How does a small protein grip a surface where greasy side chains lie among charged ones? Covering the first sheds water profitably, while covering the second can be costly. That is the problem posed by our target, a probable molybdenum cofactor guanylyltransferase from Bacillaceae. Every structure and binding outcome here is computed, and none is measured.

Target sequence: MKDTEKRKSETTAILLAGGKSSRMGVNKALLSMSHGVNIAAIAGELEKEAGGALLITNTPESYKFLGLPMIADRYKDSGPLGGIHAGLCASKTDINLIAACDMPFIKAEAAREMVMHIGEYDAAVPEIHGQMHPLFAVYRRSCLPVLQACLEEGQLRVRQFLNGVRVKVLKETDFKLFHQQPEFFPHIFYNMNDREEYEKAKKLEREYRHFLN

Our first working design is a 65-residue minibinder with two helices joined by a loop: MTEEEMKEFLRRMAERKLKRLTARQKRILKKMGKEGARNKKLQAQLEEVTRQKRMVKQILRELAQ

Here is the predicted structure of the unmutated complex.
């Protein structure tokens, strides 16, 4: 209990709001499911494991209802690296939990395990079914000089950024949650990119409701 | 030497400097990936090289005008 609260106070959640390139024609972060507005649900979930949250957005008027501190991306059109950079610059803690707003099933328990696994590494990044998920991952502020160098070079590839820091790669089997709930666990990493995927997410939410709360 | 010839000479010098700085930056990033990005000496080295590249790139932009 006390160790959990100390860990939370030393961790900041950084939410990356989606950009203009949504194929759905709407802002994915503001779509609703039974848990409410997706970005609000994601923020609430991550605050279970963080002392506070920051939202990275260039359209703050759309997100005022969240009551969160909002930071603009300094490197326009630089994709997610620009958002991570902005969040780490604004953060006041060494440990930072990054989440994209197109992952509606994020669970606090998975986030906690990534924080617990970072150890001496600069980042802890899940690799699930062979796929890296750098937009649901933990980063130390020590990543900033490398991010800055990448962004100034116009190097926007996440793998090239990760080559400049020490990364703890977390496989499925590194998560206690995977062993406890193996059928649900992969859905935590589900991304919504279009209307079909949003409708599938709503079906998945009904199917796994007792795991999602 | 004409103004255009001087600009071309300076451009070539700046491009060679940028190439050397890029090679140095790559070596620093490789070390940081192995040793960790929290190494303050490597951080300072990376920040300085990045700053120098920014300056050289600005010079090249001005010479292209």
């Amino acid at each position: 209990m006390k160790d959990t609260e100390k860990r939370k106070s030393e961790t900041t959640a950084i939410l990356l709001a989606g950009g203009k390139s949504s194929r759905m024609g709407v802002n994915k972060a503001l779509l609703s499911m039974s848990h409410g507005v997706n970005i609000a649900a994601i923020a609430g979930e991550l605050e279970k494991e963080a002392g506070g949250a920051l939202l990275i957005t260039n359209t703050p008027e759309s997100y005022k209802f969240l009551g969160l501190p909002m930071i603009a991306d300094r490197y326009k059109d630089s994709g997610p690296l620009g958002g991570i950079h902005a969040g780490l610059c604004a953060s006041k803690t060494d440990i930072n939990l990054i989440a994209a707003c197109d992952m509606p099933f994020i669970k606090a328990e998975a986030a906690r395990e990534m924080v617990m696994h970072i150890g001496e590494y600069d980042a802890a990044v899940p690799e699930i079914h062979g796929q890296m998920h750098p937009l649901f991952a933990v980063y130390r502020r020590s990543c900033l000089p490398v991010l800055q160098a990448c962004l100034e070079e116009g190097q926007l590839r996440v793998r090239q950024f990760l080559n400049g820091v020490r990364v703890k790669v977390l496989k499925e089997t590194d998560f206690k949650l995977f062993h406890q709930q193996p059928e649900f666990f992969p859905h935590i990493f589900y991304n919504m990119n279009d209307r079909e995927e949003y409708e599938k997410a709503k079906k998945l939410e009904r199917e796994y409701r007792h795991f999602l709360n | 030497m004409t103004e255009e010839e001087m600009k071309e000479f300076l451009r070539r010098m700046a491009e060679r400097k940028l190439k050397r700085l890029t090679a140095r930056q790559k070596r620093i990033l490789k070390k940081m990936g192995k040793e960790g990005a929290r190494n303050k000496k490597l951080q300072a080295q990376l920040e300085e090289v990045t700053r120098q590249k920014r300056m050289v790139k600005q010079i090249l932009r001005e010479l292209a005008q």

Residues belong to the binder unless marked as the target's.

## Mutant 1

Q: Gln25 grazes target Ala149 and Glu153, and Arg54 forms a salt bridge with target Glu152. How do Gln25 to His and Arg54 to Thr alter recognition?

A: Predicted recognition worsens, and no reliable pose emerges. The lost bridge is a plausible cause, though either mutation could contribute.

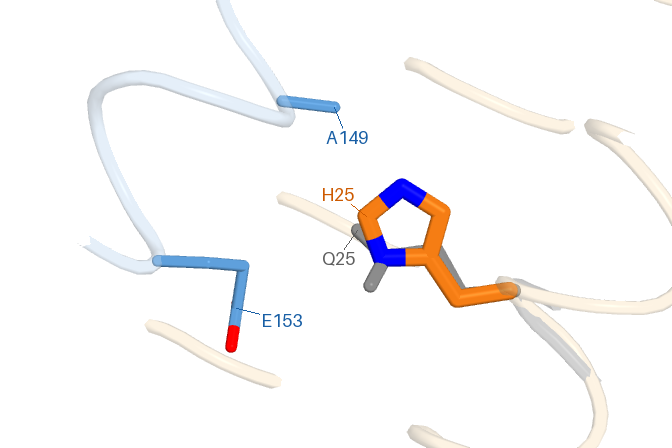
Gln25 to His on the earlier pose near target Ala149 and Glu153, with the old side chain gray, the new orange and the target blue. In every panel, a dashed line is a polar contact in that particular model; a bond that most other predictions lack is treated as absent in the text.

## Mutant 2

Q: Ala37 touches target Ser142 and Val165, and its backbone hydrogen-bonds to target Asp122; Lys40 has no steady partner. Which binds more strongly, Ala37 to Arg with Lys40 to Pro, or the working design?

A: The working design, by prediction. The mutant's placement is uncertain; arginine's bulk or proline's rigidity may disturb this loop.

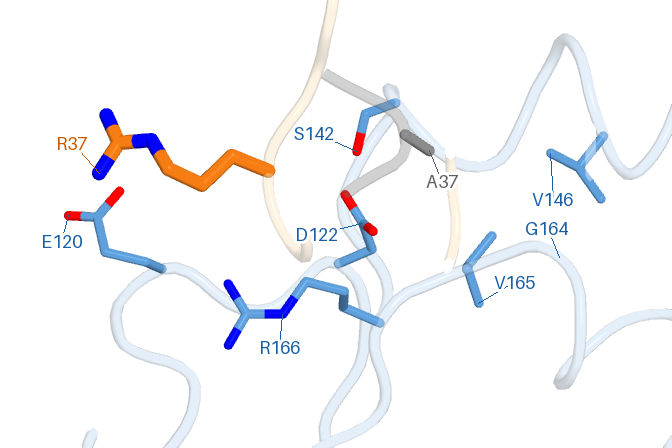
Ala37 to Arg, overlaid on the earlier pose near target Asp122, Ser142 and Val165.

## Mutant 3

Q: Gln43 rests against target Pro145. Is it true that Gln43 to Trp, together with Ala37 to Arg, leaves binding unaffected?

A: No, predicted binding drops. With no dependable pose, contacts cannot tell us why.

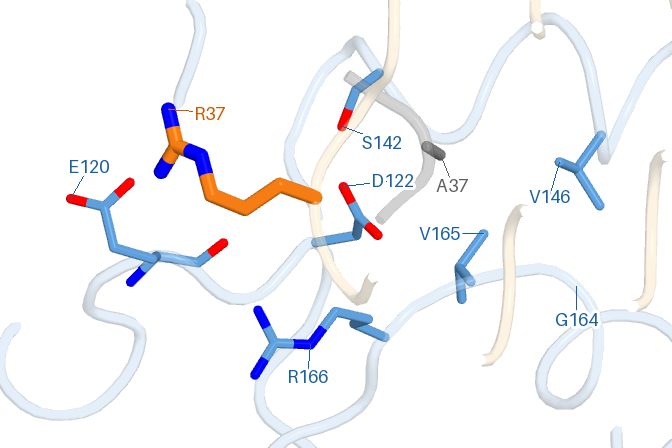
Ala37 to Arg, overlaid on the earlier pose near target Glu120, Asp122 and Ser142.

## Mutant 4

Q: Met32 lies against target Val146, and Gln43 against target Pro145. Is Met32 to Tyr with Gln43 to Trp an upgrade?

A: Yes, a large predicted upgrade, and we keep both. Tyr32 covers target Pro145, Val146 and Val165 and hydrogen-bonds to the backbone of target Ser142. Trp43 meets target Ser142 and Pro145, while Gly33 gains a backbone hydrogen bond with target Gly164. Broad rings probably suit this largely nonpolar patch, though we cannot divide the credit.

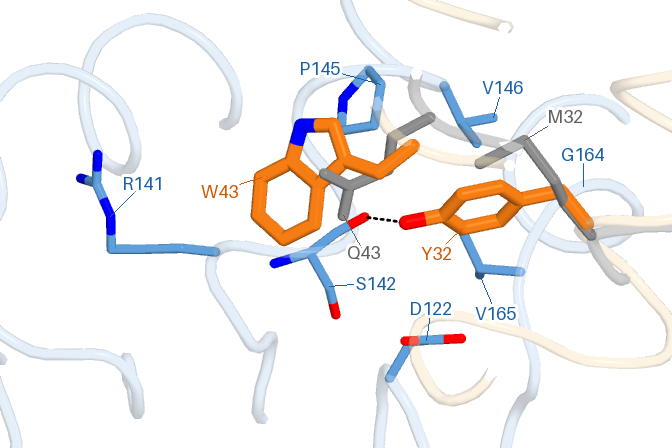
Met32 to Tyr and Gln43 to Trp beside target Ser142, Pro145 and Val146.

## Mutant 5

Q: Gly33 holds that backbone bond, and Glu47 brushes target Pro145. How do Gly33 to Glu and Glu47 to Ile alter recognition?

A: Modelled recognition worsens sharply, with no convincing pose. Where backbones approach so closely, there may be no room for glutamate.

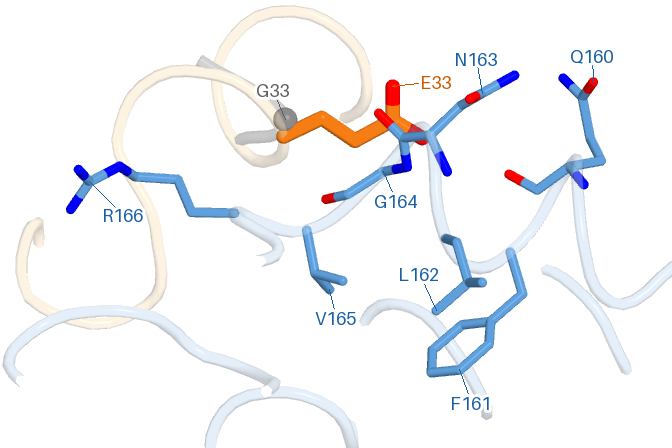
Gly33 to Glu, overlaid on the earlier pose near target Asn163, Gly164 and Val165.

## Mutant 6

Q: Lys34 skims target Arg166, and the Ala37 backbone bonds to target Asp122. How does Lys34 to His with Ala37 to Ser rank against the working design?

A: They look equivalent in prediction, so we keep neither mutation. His34 remains peripheral. Ser37 adds a hydrogen bond to target Asp122, perhaps merely replacing one with water.

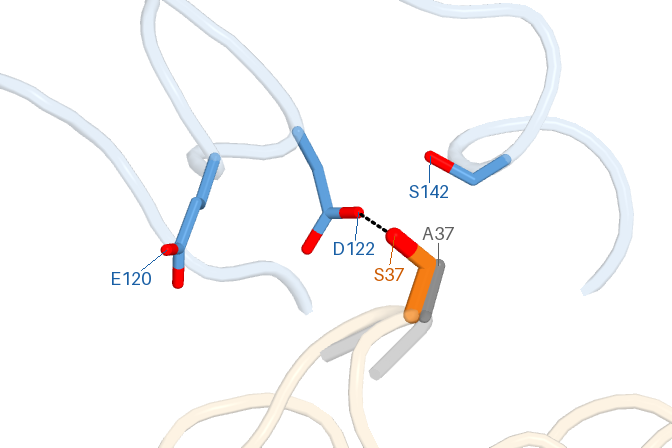
Ala37 to Ser beside target Glu120, Asp122 and Ser142.

## Mutant 7

Q: Tyr32 covers the patch around target Val146, while Lys40 lacks a steady contact. Is it true that Tyr32 to Leu with Lys40 to Pro leaves binding unaffected?

A: No, predicted binding falls steeply, and the pose becomes uncertain. Leucine lacks tyrosine's ring and hydroxyl, but proline may share the blame.

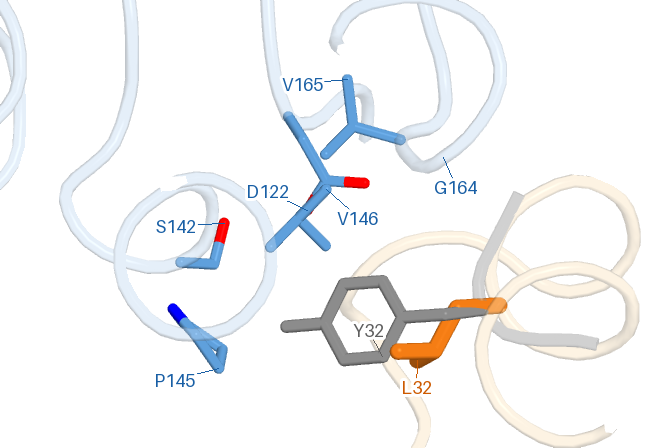
Tyr32 to Leu, overlaid on the earlier pose near target Ser142, Pro145 and Val146.

## Mutant 8

Q: Tyr32 also bonds to the backbone of target Ser142. Is Tyr32 to Ala alone an upgrade?

A: No, it is a large predicted downgrade, without a trustworthy pose. This isolates tyrosine's importance, although it cannot separate packing from hydrogen bonding.

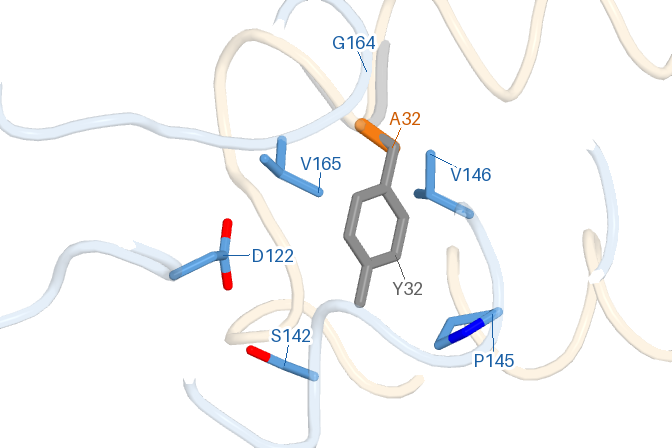
Tyr32 to Ala, overlaid on the earlier pose near target Ser142, Val146 and Val165.

## Mutant 9

Q: On the second helix, Leu46 contacts target Pro145 and Val146, and Arg54 pairs with target Glu152. How do Leu46 to Ser and Arg54 to Val alter recognition?

A: Computed recognition is far worse, with no settled pose. Losing nonpolar cover, the salt bridge or both could explain it.

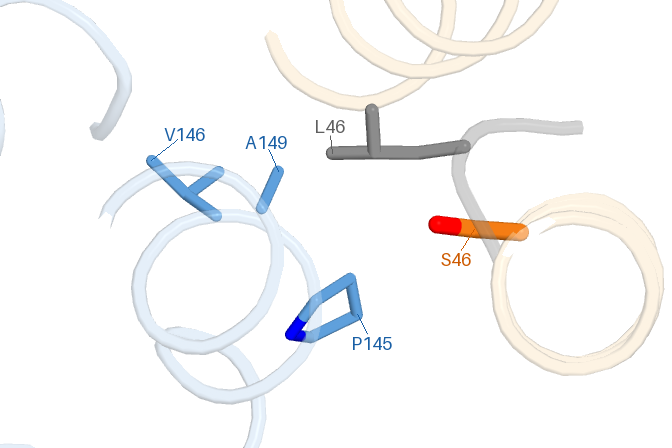
Leu46 to Ser with target Pro145, Val146 and Ala149.

## Mutant 10

Q: Tyr32 and Leu46 share target Pro145 and Val146. Which binds more strongly, Tyr32 to Asn with Leu46 to Phe, or the working design?

A: The working design, by a wide predicted margin. The mutant cannot be placed reliably. Asparagine is probably too short and polar, and phenylalanine's own effect remains unknown.

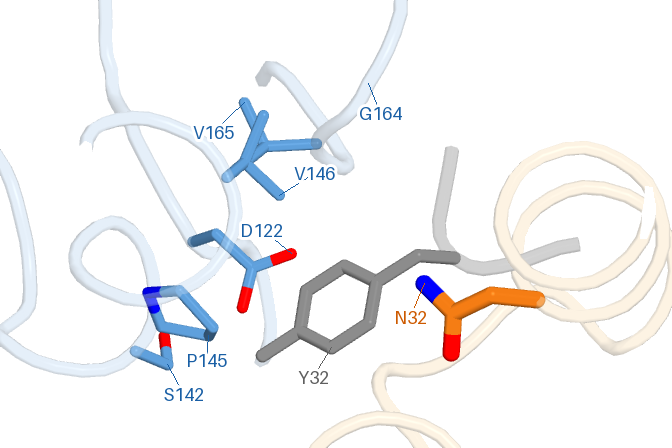
Tyr32 to Asn, overlaid on the earlier pose near target Pro145 and Val146.

## Mutant 11

Q: Lys34, late in the first helix, only just reaches target Arg166. Is it true that Lys34 to Leu leaves binding unaffected?

A: No, predicted binding drops. Leucine makes the same glancing contact, so the contacts offer no explanation.

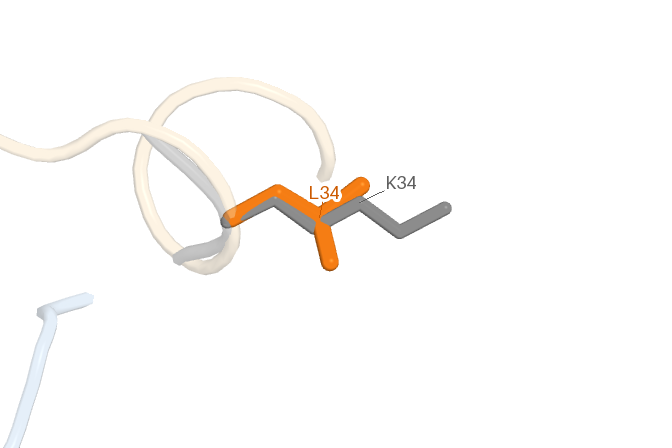
Lys34 to Leu, with no target residue close enough to draw.

## Mutant 12

Q: Leu29 touches target Val146. Lys57 pairs with target Glu153 and hydrogen-bonds to the backbone of target Glu152. Is Leu29 to Phe with Lys57 to Arg an upgrade?

A: Yes, it is a predicted upgrade, and both join the working design. Phe29 reaches target Val146, Cys150 and Gly164, while Arg57 preserves lysine's interactions. Gln25, Tyr32 and Trp43 also gain packing. Fuller coverage may explain the gain, but neither mutation is tested alone.

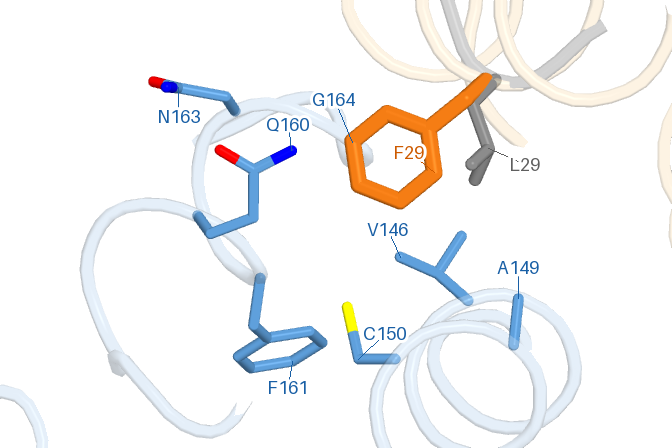
Leu29 to Phe beside target Val146, Cys150 and Gly164.

## Mutant 13

Q: Lys34 grazes target Arg166, and Thr50 lightly contacts target Gln148, Ala149 and Glu152. How do Lys34 to Tyr and Thr50 to Asn alter recognition?

A: Predicted recognition worsens greatly, leaving no reliable pose. Such faint contacts do not account for so large a loss.

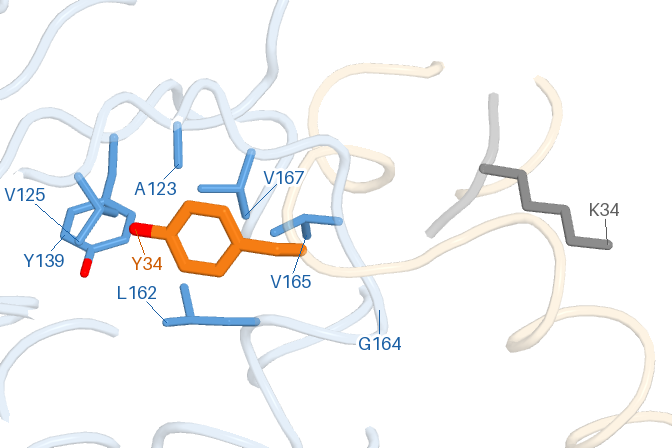
Lys34 to Tyr, overlaid on the earlier pose near target Gly164, Val165 and Val167.

## Mutant 14

Q: Ala37 holds target Asp122 through its backbone. Which binds more strongly, Ala37 to Arg alone or the working design?

A: The mutant is predicted to be stronger, and we carry it forward. Arg37 keeps the backbone bond and forms a salt bridge with target Glu120, which Arg38 stops touching. That bridge apparently outweighs lying against the positive target Arg140. The same mutation appears in losing mutants 2 and 3, so its value probably depends on the surrounding sequence.

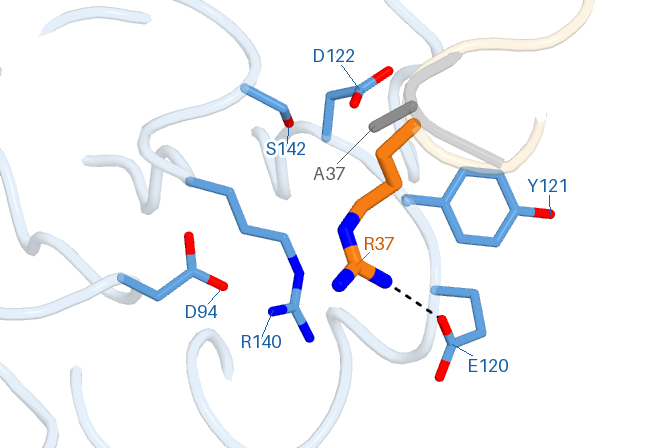
Ala37 to Arg beside target Glu120, Asp122 and Arg140.

## Mutant 15

Q: Glu35 brushes target Arg166, and Arg38 leans against it despite their like charges. Is it true that Glu35 to Ser with Arg38 to Tyr leaves binding unaffected?

A: No, computed binding drops heavily, and the pose is unresolved. Removing an apparent repulsion need not help; the cause here is unclear.

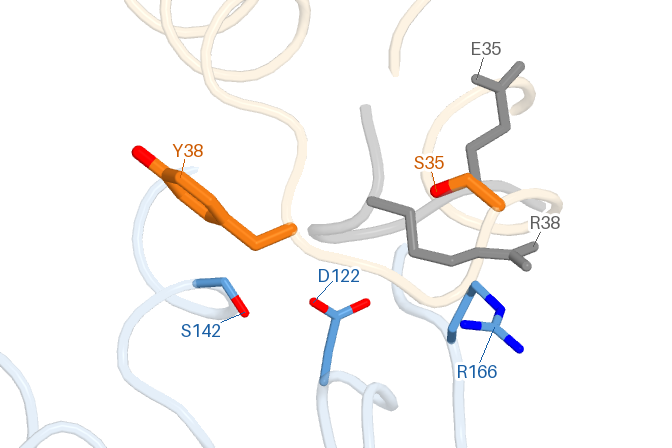
Arg38 to Tyr and Glu35 to Ser, overlaid on the earlier pose near target Asp122, Ser142 and Arg166.

## Mutant 16

Q: Arg38 contacts target Arg166, and Arg54 pairs with target Glu152. Is Arg38 to Lys with Arg54 to Glu an upgrade?

A: No, it is a large predicted downgrade. The binder shifts: Glu54 pairs with target Arg74, Lys38 has no steady partner, and Phe29 leaves target Val146 and Gly164. Repulsion from target Glu152 may drive the move.

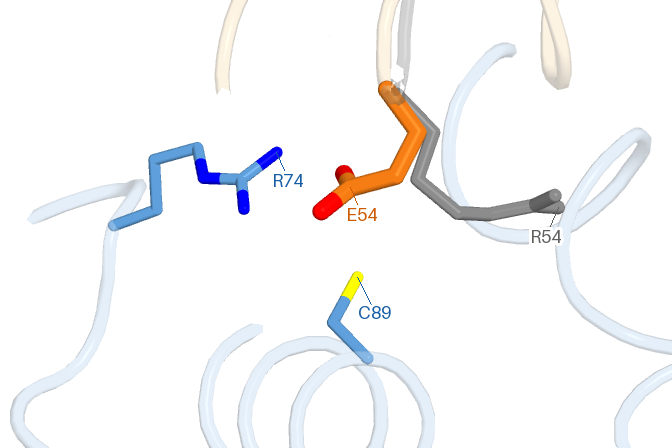
Arg54 to Glu near target Arg74 and Cys89, with the old binder overlaid on the new pose.

## Mutant 17

Q: Arg57 bridges to target Glu153 and bonds to the backbone of target Glu152. How does Arg57 to Glu alter recognition?

A: Predicted recognition worsens severely, with no credible pose. Glutamate can supply neither interaction and is probably repelled by both acids.

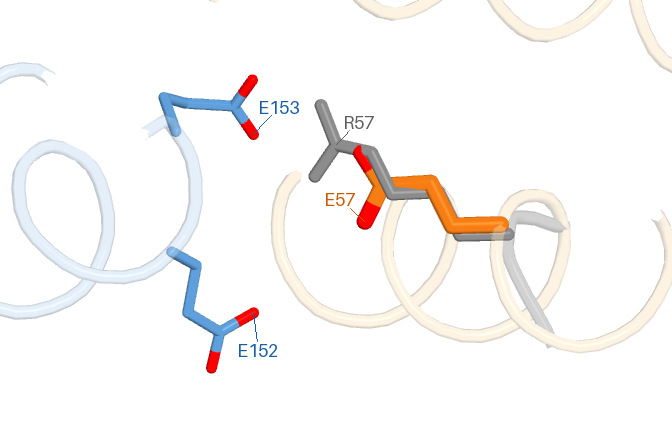
Arg57 to Glu, overlaid on the earlier pose near target Glu152 and Glu153.

## What the target wants

The best design is mutant 14, predicted to bind far better than the start. It carries Leu29 to Phe, Met32 to Tyr, Ala37 to Arg, Gln43 to Trp and Lys57 to Arg.

Final sequence: MTEEEMKEFLRRMAERKLKRLTARQKRIFKKYGKEGRRNKKLWAQLEEVTRQKRMVRQILRELAQ

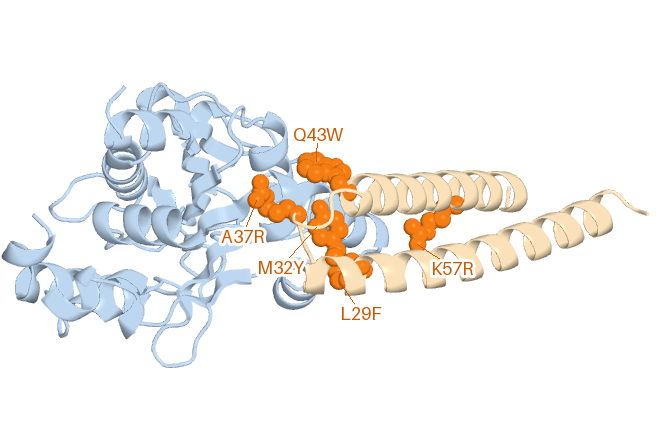
The final complex, with the target pale blue, the binder pale orange and the changed side chains as orange spheres.

The predictions favor aromatic and nonpolar cover around target Pro145 and Val146, supplied by Phe29, Tyr32, Trp43 and Leu46, with the clearest evidence for Tyr32. Beside them, tiny Gly33 appears to let the backbones meet. At the edges, they favor positive side chains facing acids: Arg37 at target Glu120 once the aromatic core is present, and Lys53, Arg54 and Arg57 at target Glu152 and Glu153.

They disfavor shrinking Tyr32, reversing the charge at position 57 and placing leucine at position 34. Paired mutations warn, less decisively, against enlarging Gly33, making Leu46 polar, replacing Arg38 or Arg54, and putting proline at position 40.